Mutating a helical minibinder against gamma-soluble NSF attachment protein

A tyrosine on one of the target's helices meets both ends of the starting binder. From there, the binder's two helices run along a mostly helical site toward a patch of small and aliphatic side chains. The target is a gamma-soluble NSF attachment protein from Chloroflexota, possibly just one domain of it. Every structure and binding effect described here is a computed prediction, not a measurement.

Target sequence: MDDWKKLHVEGIQHYRAKRYAVAVQSFEAACRAAEQAGERHHLAEVLNDLGVAWRELGEWDAAQRALEAAYTLFGELQDTRGQAQALGNLASVHEGRGDYAAAAEAYRESAQMFEALGESELAMYTRQALSRLHLEHKQWLTAIAAYEEGIEAMPDRSLKKKVLQQLMQLPGRWLLGGR

Starting binder, 71 residues: SKLEESNRALKTAIIANAILNKILKKAFKALKSKSKKERKKAYKTIEKVIKTLKEIIKALKEQTRENLRYN

In silico complex, binder last:
Amino acid sequence: MDDWKKLHVEGIQHYRAKRYAVAVQSFEAACRAAEQAGERHHLAEVLNDLGVAWRELGEWDAAQRALEAAYTLFGELQDTRGQAQALGNLASVHEGRGDYAAAAEAYRESAQMFEALGESELAMYTRQALSRLHLEHKQWLTAIAAYEEGIEAMPDRSLKKKVLQQLMQLPGRWLLGGR
Amino acid sequence: SKLEESNRALKTAIIANAILNKILKKAFKALKSKSKKERKKAYKTIEKVIKTLKEIIKALKEQTRENLRYN
């Protein structure tokens, strides 16, 4: 009886039920069991799912560590599809922590890998995520530029403050451009 | 299909965002109006547009995360 298979399936079930903290526990147990059994490819698959569960909890560092481990292990196993999958998930973690440059590069590279593999549907979903990331970033940049152009000479400082507070509601505000 | 739905949602969001950005730019210019009534109207427009822009991104993020889970 393969304990790591059962634990992995249980983690997926918890994840689909949006019980992310419990899913993490199952995935961590599955990782330990797969490692003990020498099942390196399954370990990589569980690490990817673990990282996705950490992402849903907003635990960006834990998510990044798990997905980087999955990416590395898939690479050692010469599983380029698994690498592309882990990289696309890592891009979403970079996005979640507001690192626009890292997210954009990771999405682009993942899409290129899926395209090279003939995984057309996965490549398209990945490029859609990149396009949305660009839209969100452009939305923020356009809005703040319009604010600066439109409000600079305005005498009512109370209204300026209220307008700025509204602009700070845009999610792209957290995306850090450049380096 | 999920791919066709996500493509349609993204295209709609891009178009809506372009329209809303034009409205937003006009509303920011209206804040320079000498009329307090017009400035209040412009602020209300800004508030509504920003709320809508936020919701567009939220919807696309949820759809993107679902599509990219890969499991």

That tyrosine is the target's Y125. Each variant below mutates the binder and is compared with the parent, the best design up to that point. Its mutations arrive together, so they share the outcome.

1. F28->V + L53->Q. On helix 1, F28 rests against the target's A146, Y147, V163 and L167. On helix 2, L53 contacts the target's Q139 and L170, with a backbone hydrogen bond to Q139. The variant ranks far better and becomes the parent. V28 sits against the target's A146 and I151, while Q53 keeps the backbone bond. A compact side chain may fit this hydrophobic patch more easily, and an amide may suit the polar Q139.

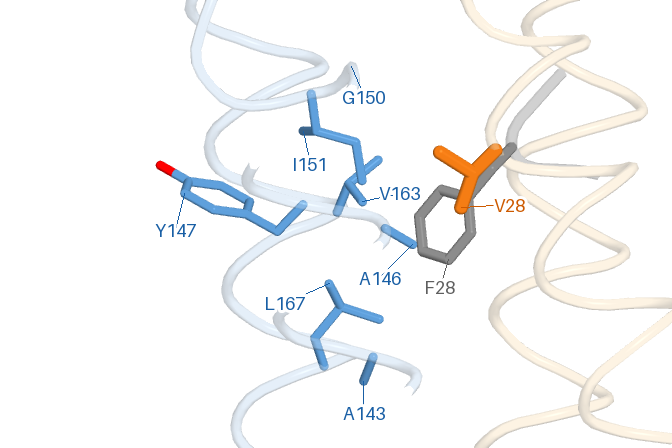
F28->V near the target's A146, Y147, I151, V163 and L167, with the old side chain gray, the new one orange and target residues blue. Throughout, dashed lines are the polar contacts of just the one model drawn; the text follows the consensus of the predictions, so the two can differ.

2. L60->E + K61->E. Both helix 2 residues lie against the target's R132, and K61 also forms a salt bridge with the target's E136. Predicted affinity is much lower. E60 still touches R132, but E61, although it pairs with the target's R173, puts a negative charge beside E136. Turning that attraction into repulsion probably contributes.

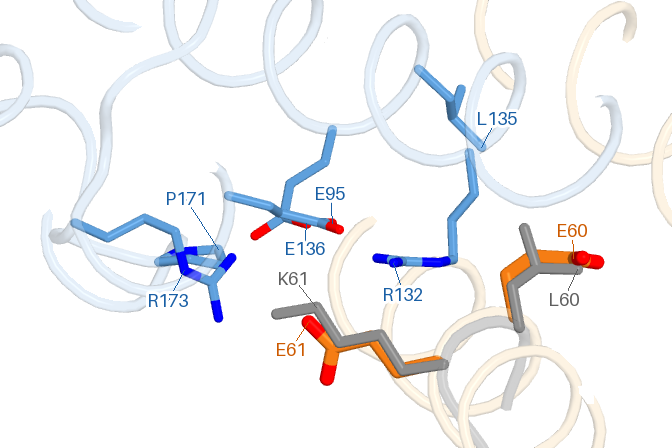
L60->E + K61->E near the target's R132, E136 and R173.

3. N21->Y + Q53->E. N21, midway along helix 1, touches the target's T142, and Q53 holds the backbone bond to the target's Q139. This pair scores far below the parent. The complex cannot be modelled with confidence, so there are no reliable contacts to explain the drop.

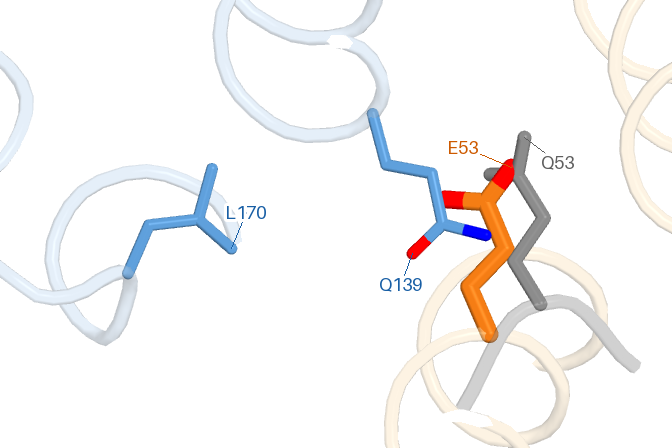
Q53->E near the target's Q139 and L170.

4. N7->D + Q53->H. N7, early in helix 1, hydrogen-bonds to the target's Q128, and Q53 to the target's Q139. The mutations are expected to reduce affinity sharply. D7 only grazes Q128. H53 lies against the target's Q139, L170 and P171 without the backbone bond, and the binder's K61 loses its salt bridge. The added packing apparently cannot replace these polar links.

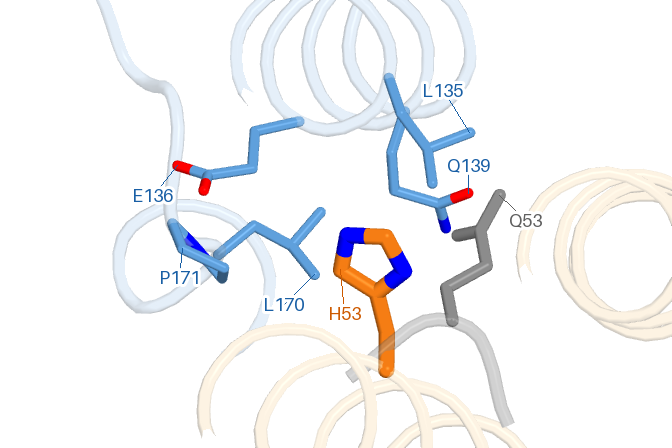
Q53->H near the target's Q139, L170 and P171.

5. K61->S + Y70->H. K61 pairs with the target's E136, while Y70, in the binder's tail, brushes the target's Q85. The combination is predicted to be very harmful. S61 hydrogen-bonds to the target's R132, and H70 settles against the target's E45 and Q85. Serine brings no repulsion, which suggests that simply losing the lysine's salt bridge is costly.

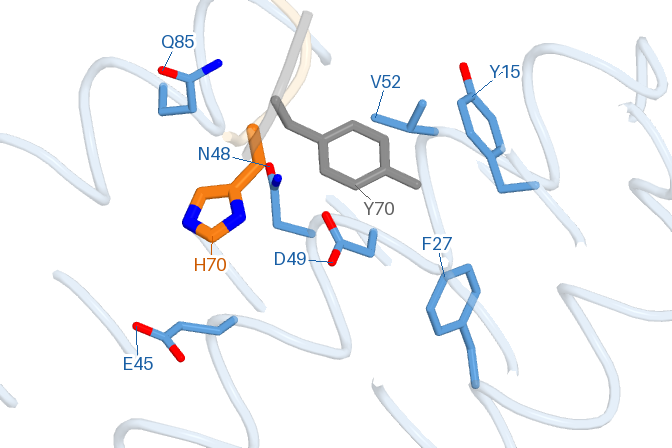
Y70->H near the target's E45 and Q85.

6. K25->L + K61->D. K25 on helix 1 scarcely reaches the target's T142, and K61 sits by the target's R132 and E136. The variant ranks worse. L25 gains packing against the target's T142 and A146, and D61 forms a salt bridge with R132. All three replacements of K61 give up the E136 pairing and fall behind, hinting that it matters more than complementing the arginine.

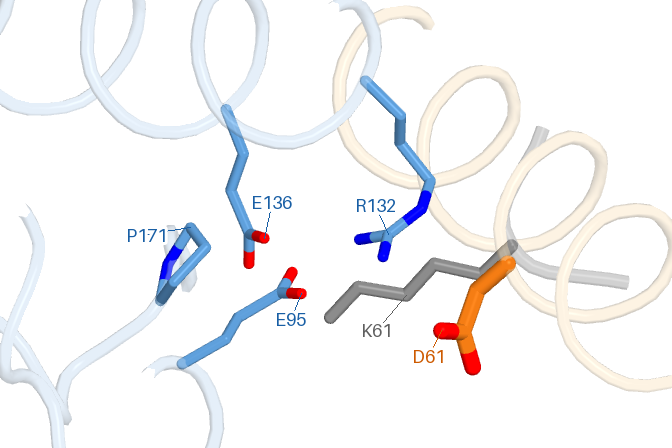
K61->D near the target's R132 and E136.

7. N7->Q + T64->N. N7 bonds to the target's Q128, while T64, late in helix 2, makes only glancing contact with the target's A129 and R132. These mutations are expected to enhance affinity and are carried forward. Q7 preserves its hydrogen bond, and N64 lies against A129 and bonds to R132. The binder's R65 also regains a salt bridge with the target's E56, present in the starting design. Slightly longer neutral side chains may reach these polar partners more comfortably.

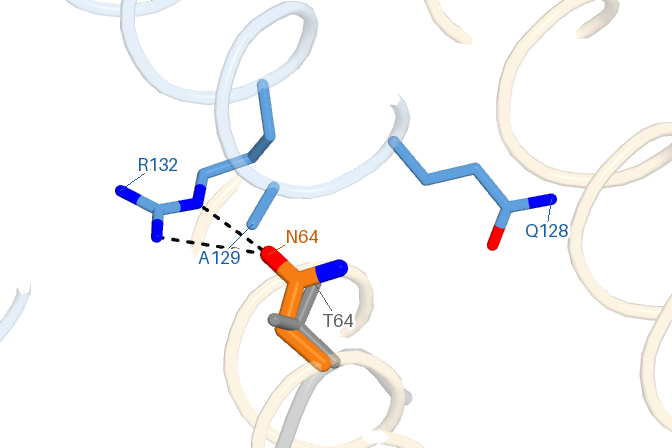
T64->N near the target's Q128, A129 and R132.

8. L24->F + Y43->L. L24 on helix 1 only skims the target's T142, A143 and L167. Y43 on helix 2 covers the target's L159, K162, V163 and Q166, hydrogen-bonding to the last. The variant scores above the parent and replaces it. F24 nestles against the target's A143, A146 and L167, whereas L43 retains only K162. The ring plausibly fills room left by the two alanines, and the tyrosine's contacts seem dispensable in this combination.

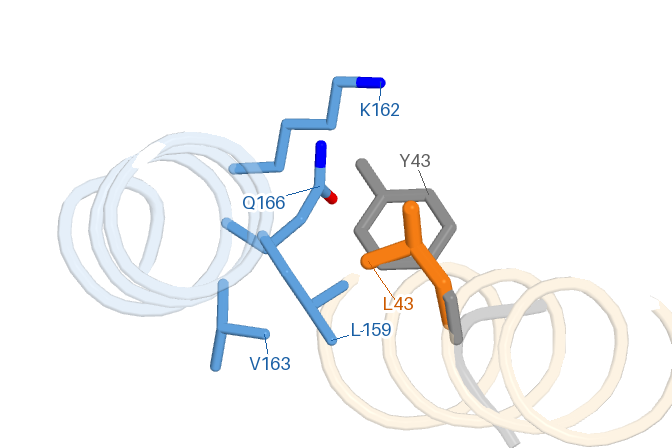
Y43->L near the target's L159, K162, V163 and Q166.

9. K54->L + N67->D. On helix 2, K54 leans on the target's Q169 and N67 on the target's Y125. Predicted affinity is far lower. Both contacts survive, and L54 adds the target's L170. Elsewhere, the binder's Q7 loses its hydrogen bond and L31 leaves the target's I151, so a subtle shift of the whole binder may outweigh the local gain.

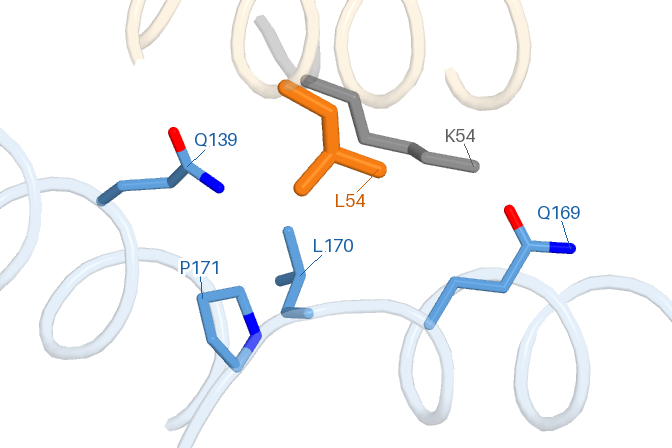
K54->L near the target's Q169 and L170.

10. L3->E + S6->L. At the start of helix 1, L3 lies against the target's E121, M124 and Y125, with a backbone hydrogen bond to Y125. S6 bonds to the target's Q128. The pair is predicted to be harmful. L6 touches Y125 and Q128, but E3 leaves the tyrosine and brings its charge close to E121. Neither binder position 6 nor 7 now bonds to Q128. Repulsion and lost hydrogen bonds are both plausible causes.

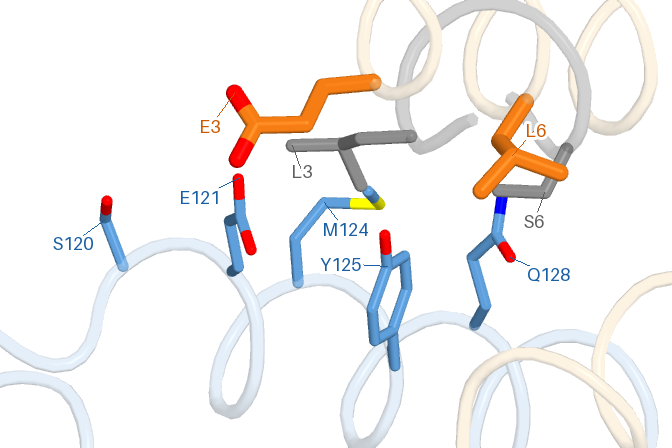
L3->E + S6->L near the target's E121, M124, Y125 and Q128.

11. I46->R + K54->R. I46 on helix 2 makes a hydrophobic contact with the target's V163, and K54 touches the target's Q169. The result ranks much worse. R46 trades that contact for a hydrogen bond to the target's Q166, R54 hardly reaches Q169, and the binder's F24 parts from the target's L167. A long, charged side chain at 46 probably disturbs this nonpolar patch.

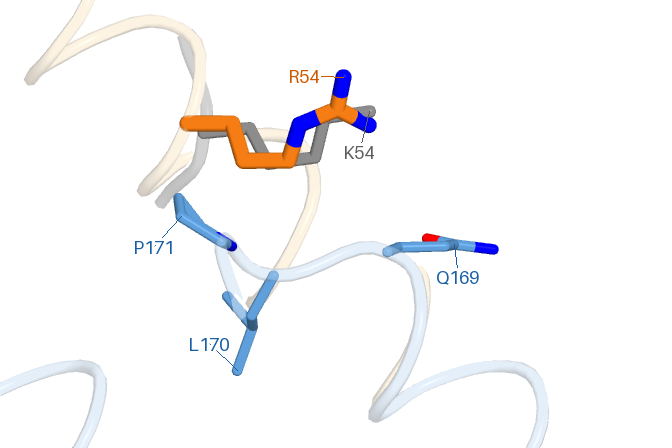
K54->R near the target's Q169, L170 and P171.

12. N17->R + R39->A. N17 on helix 1 contacts the target's L135 and hydrogen-bonds to its Q139. R39 on helix 2 just brushes the target's L159. The variant is expected to reduce affinity greatly. A39 remains marginal, while R17 abandons Q139 and bonds to the target's T142 and the backbone of its K138. The binder's N21 and F24 lose contacts as well, suggesting that the arginine unsettles its neighbours along the helix.

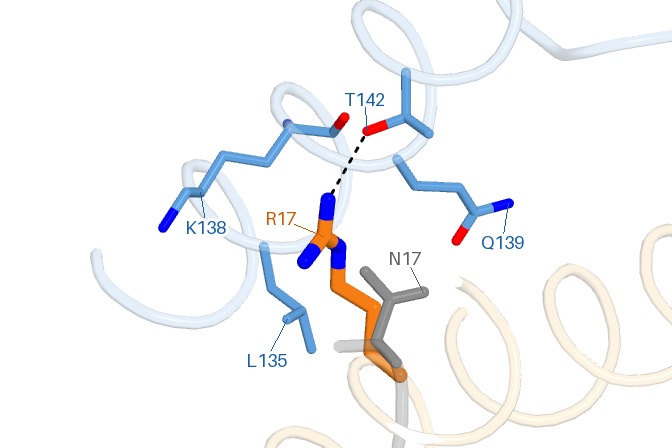
N17->R near the target's L135, K138, Q139 and T142.

13. E47->D + N71->D. E47 on helix 2 rests on the target's Q166, and the terminal N71 has no consistent partner. This variant scores below the parent. D47 adds a hydrogen bond to Q166, and D71 forms a salt bridge with the target's R16. Both look favorable, so the contacts leave the outcome unexplained.

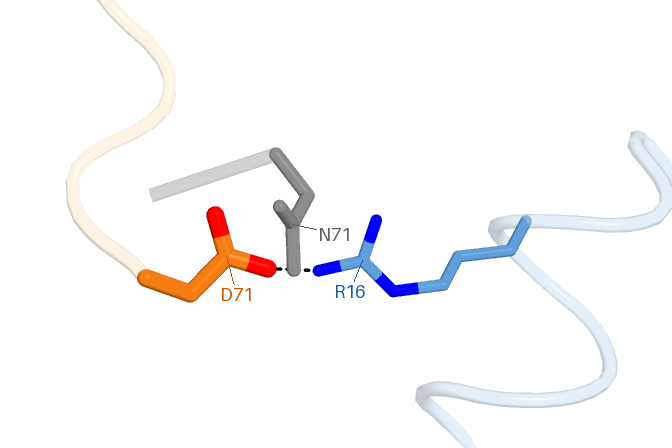
N71->D near the target's R16, with the old binder superimposed on the new pose.

14. L10->R + L68->I. L10 on helix 1 lies across the target's Q128 and S131, and L68, at the end of helix 2, against the target's Y125 and T126. The mutations are predicted to be strongly harmful. R10 keeps the same neighbours, but I68 no longer touches T126. The binder's L3 also lets go of Y125, and its Q7 loses the bond to Q128. Added charge or altered branching may loosen the cluster around the tyrosine.

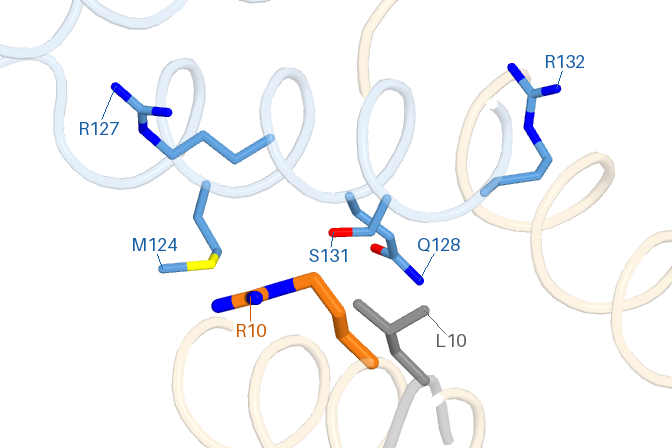
L10->R near the target's Q128, S131 and R132.

15. Q7->N + L43->V. Q7 bonds to the target's Q128, and L43 touches the target's K162. Predicted affinity is lower. N7 keeps the bond and V43 adds the target's L159 and V163, but the binder's V28 slips off the target's G150 and I151. That loss may contribute, as may valine's weaker preference for helices.

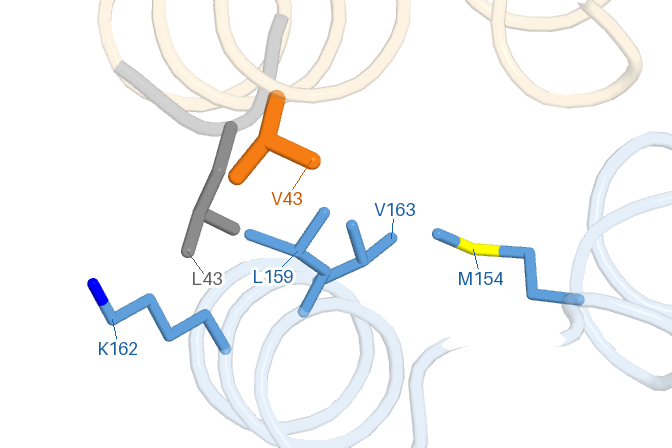
L43->V near the target's L159, K162 and V163.

The best design is the eighth variant, carrying N7->Q + L24->F + F28->V + Y43->L + L53->Q + T64->N. It ranks far better than the starting binder, and its interface is predicted with confidence.

Final sequence: SKLEESQRALKTAIIANAILNKIFKKAVKALKSKSKKERKKALKTIEKVIKTQKEIIKALKEQNRENLRYN

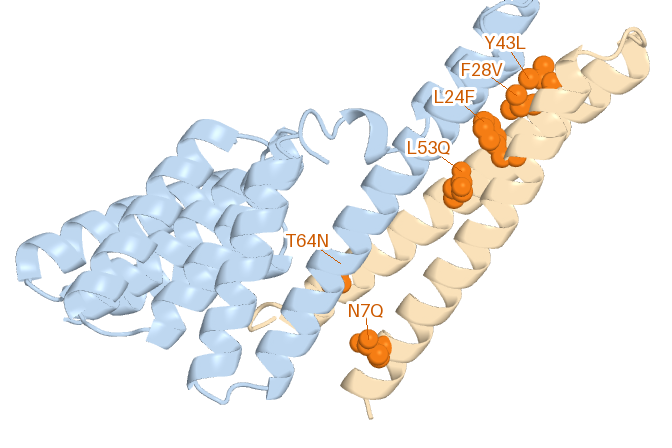
The final complex, with the target pale blue, the binder pale orange and side chains that differ from the start shown as orange spheres.

The predictions favor hydrophobic packing at both ends of this site. At one end, the binder's L3 and L68 flank the target's Y125, with L10 nearby. At the other, an aromatic ring at binder position 24 and a compact valine at 28, supported by L31, L43, I46 and I50, cover the target's A143, A146, I151, V163 and L167.

In between, they favor neutral hydrogen-bonding residues on the binder: S6 and Q7 for the target's Q128, N17 and Q53 for its Q139, and N64 for its R132. Lysine is preferred at binder position 61, opposite the target's E136, and also at 54, though the reason there is less clear.

With the caution that every mutation was tried in a pair, the predictions argue against acidic residues at binder positions 3, 7, 53 and 61, and against arginine at 10, 17 and 46. They also discourage giving up an established interaction for a new one nearby, since many variants add contacts and still rank worse.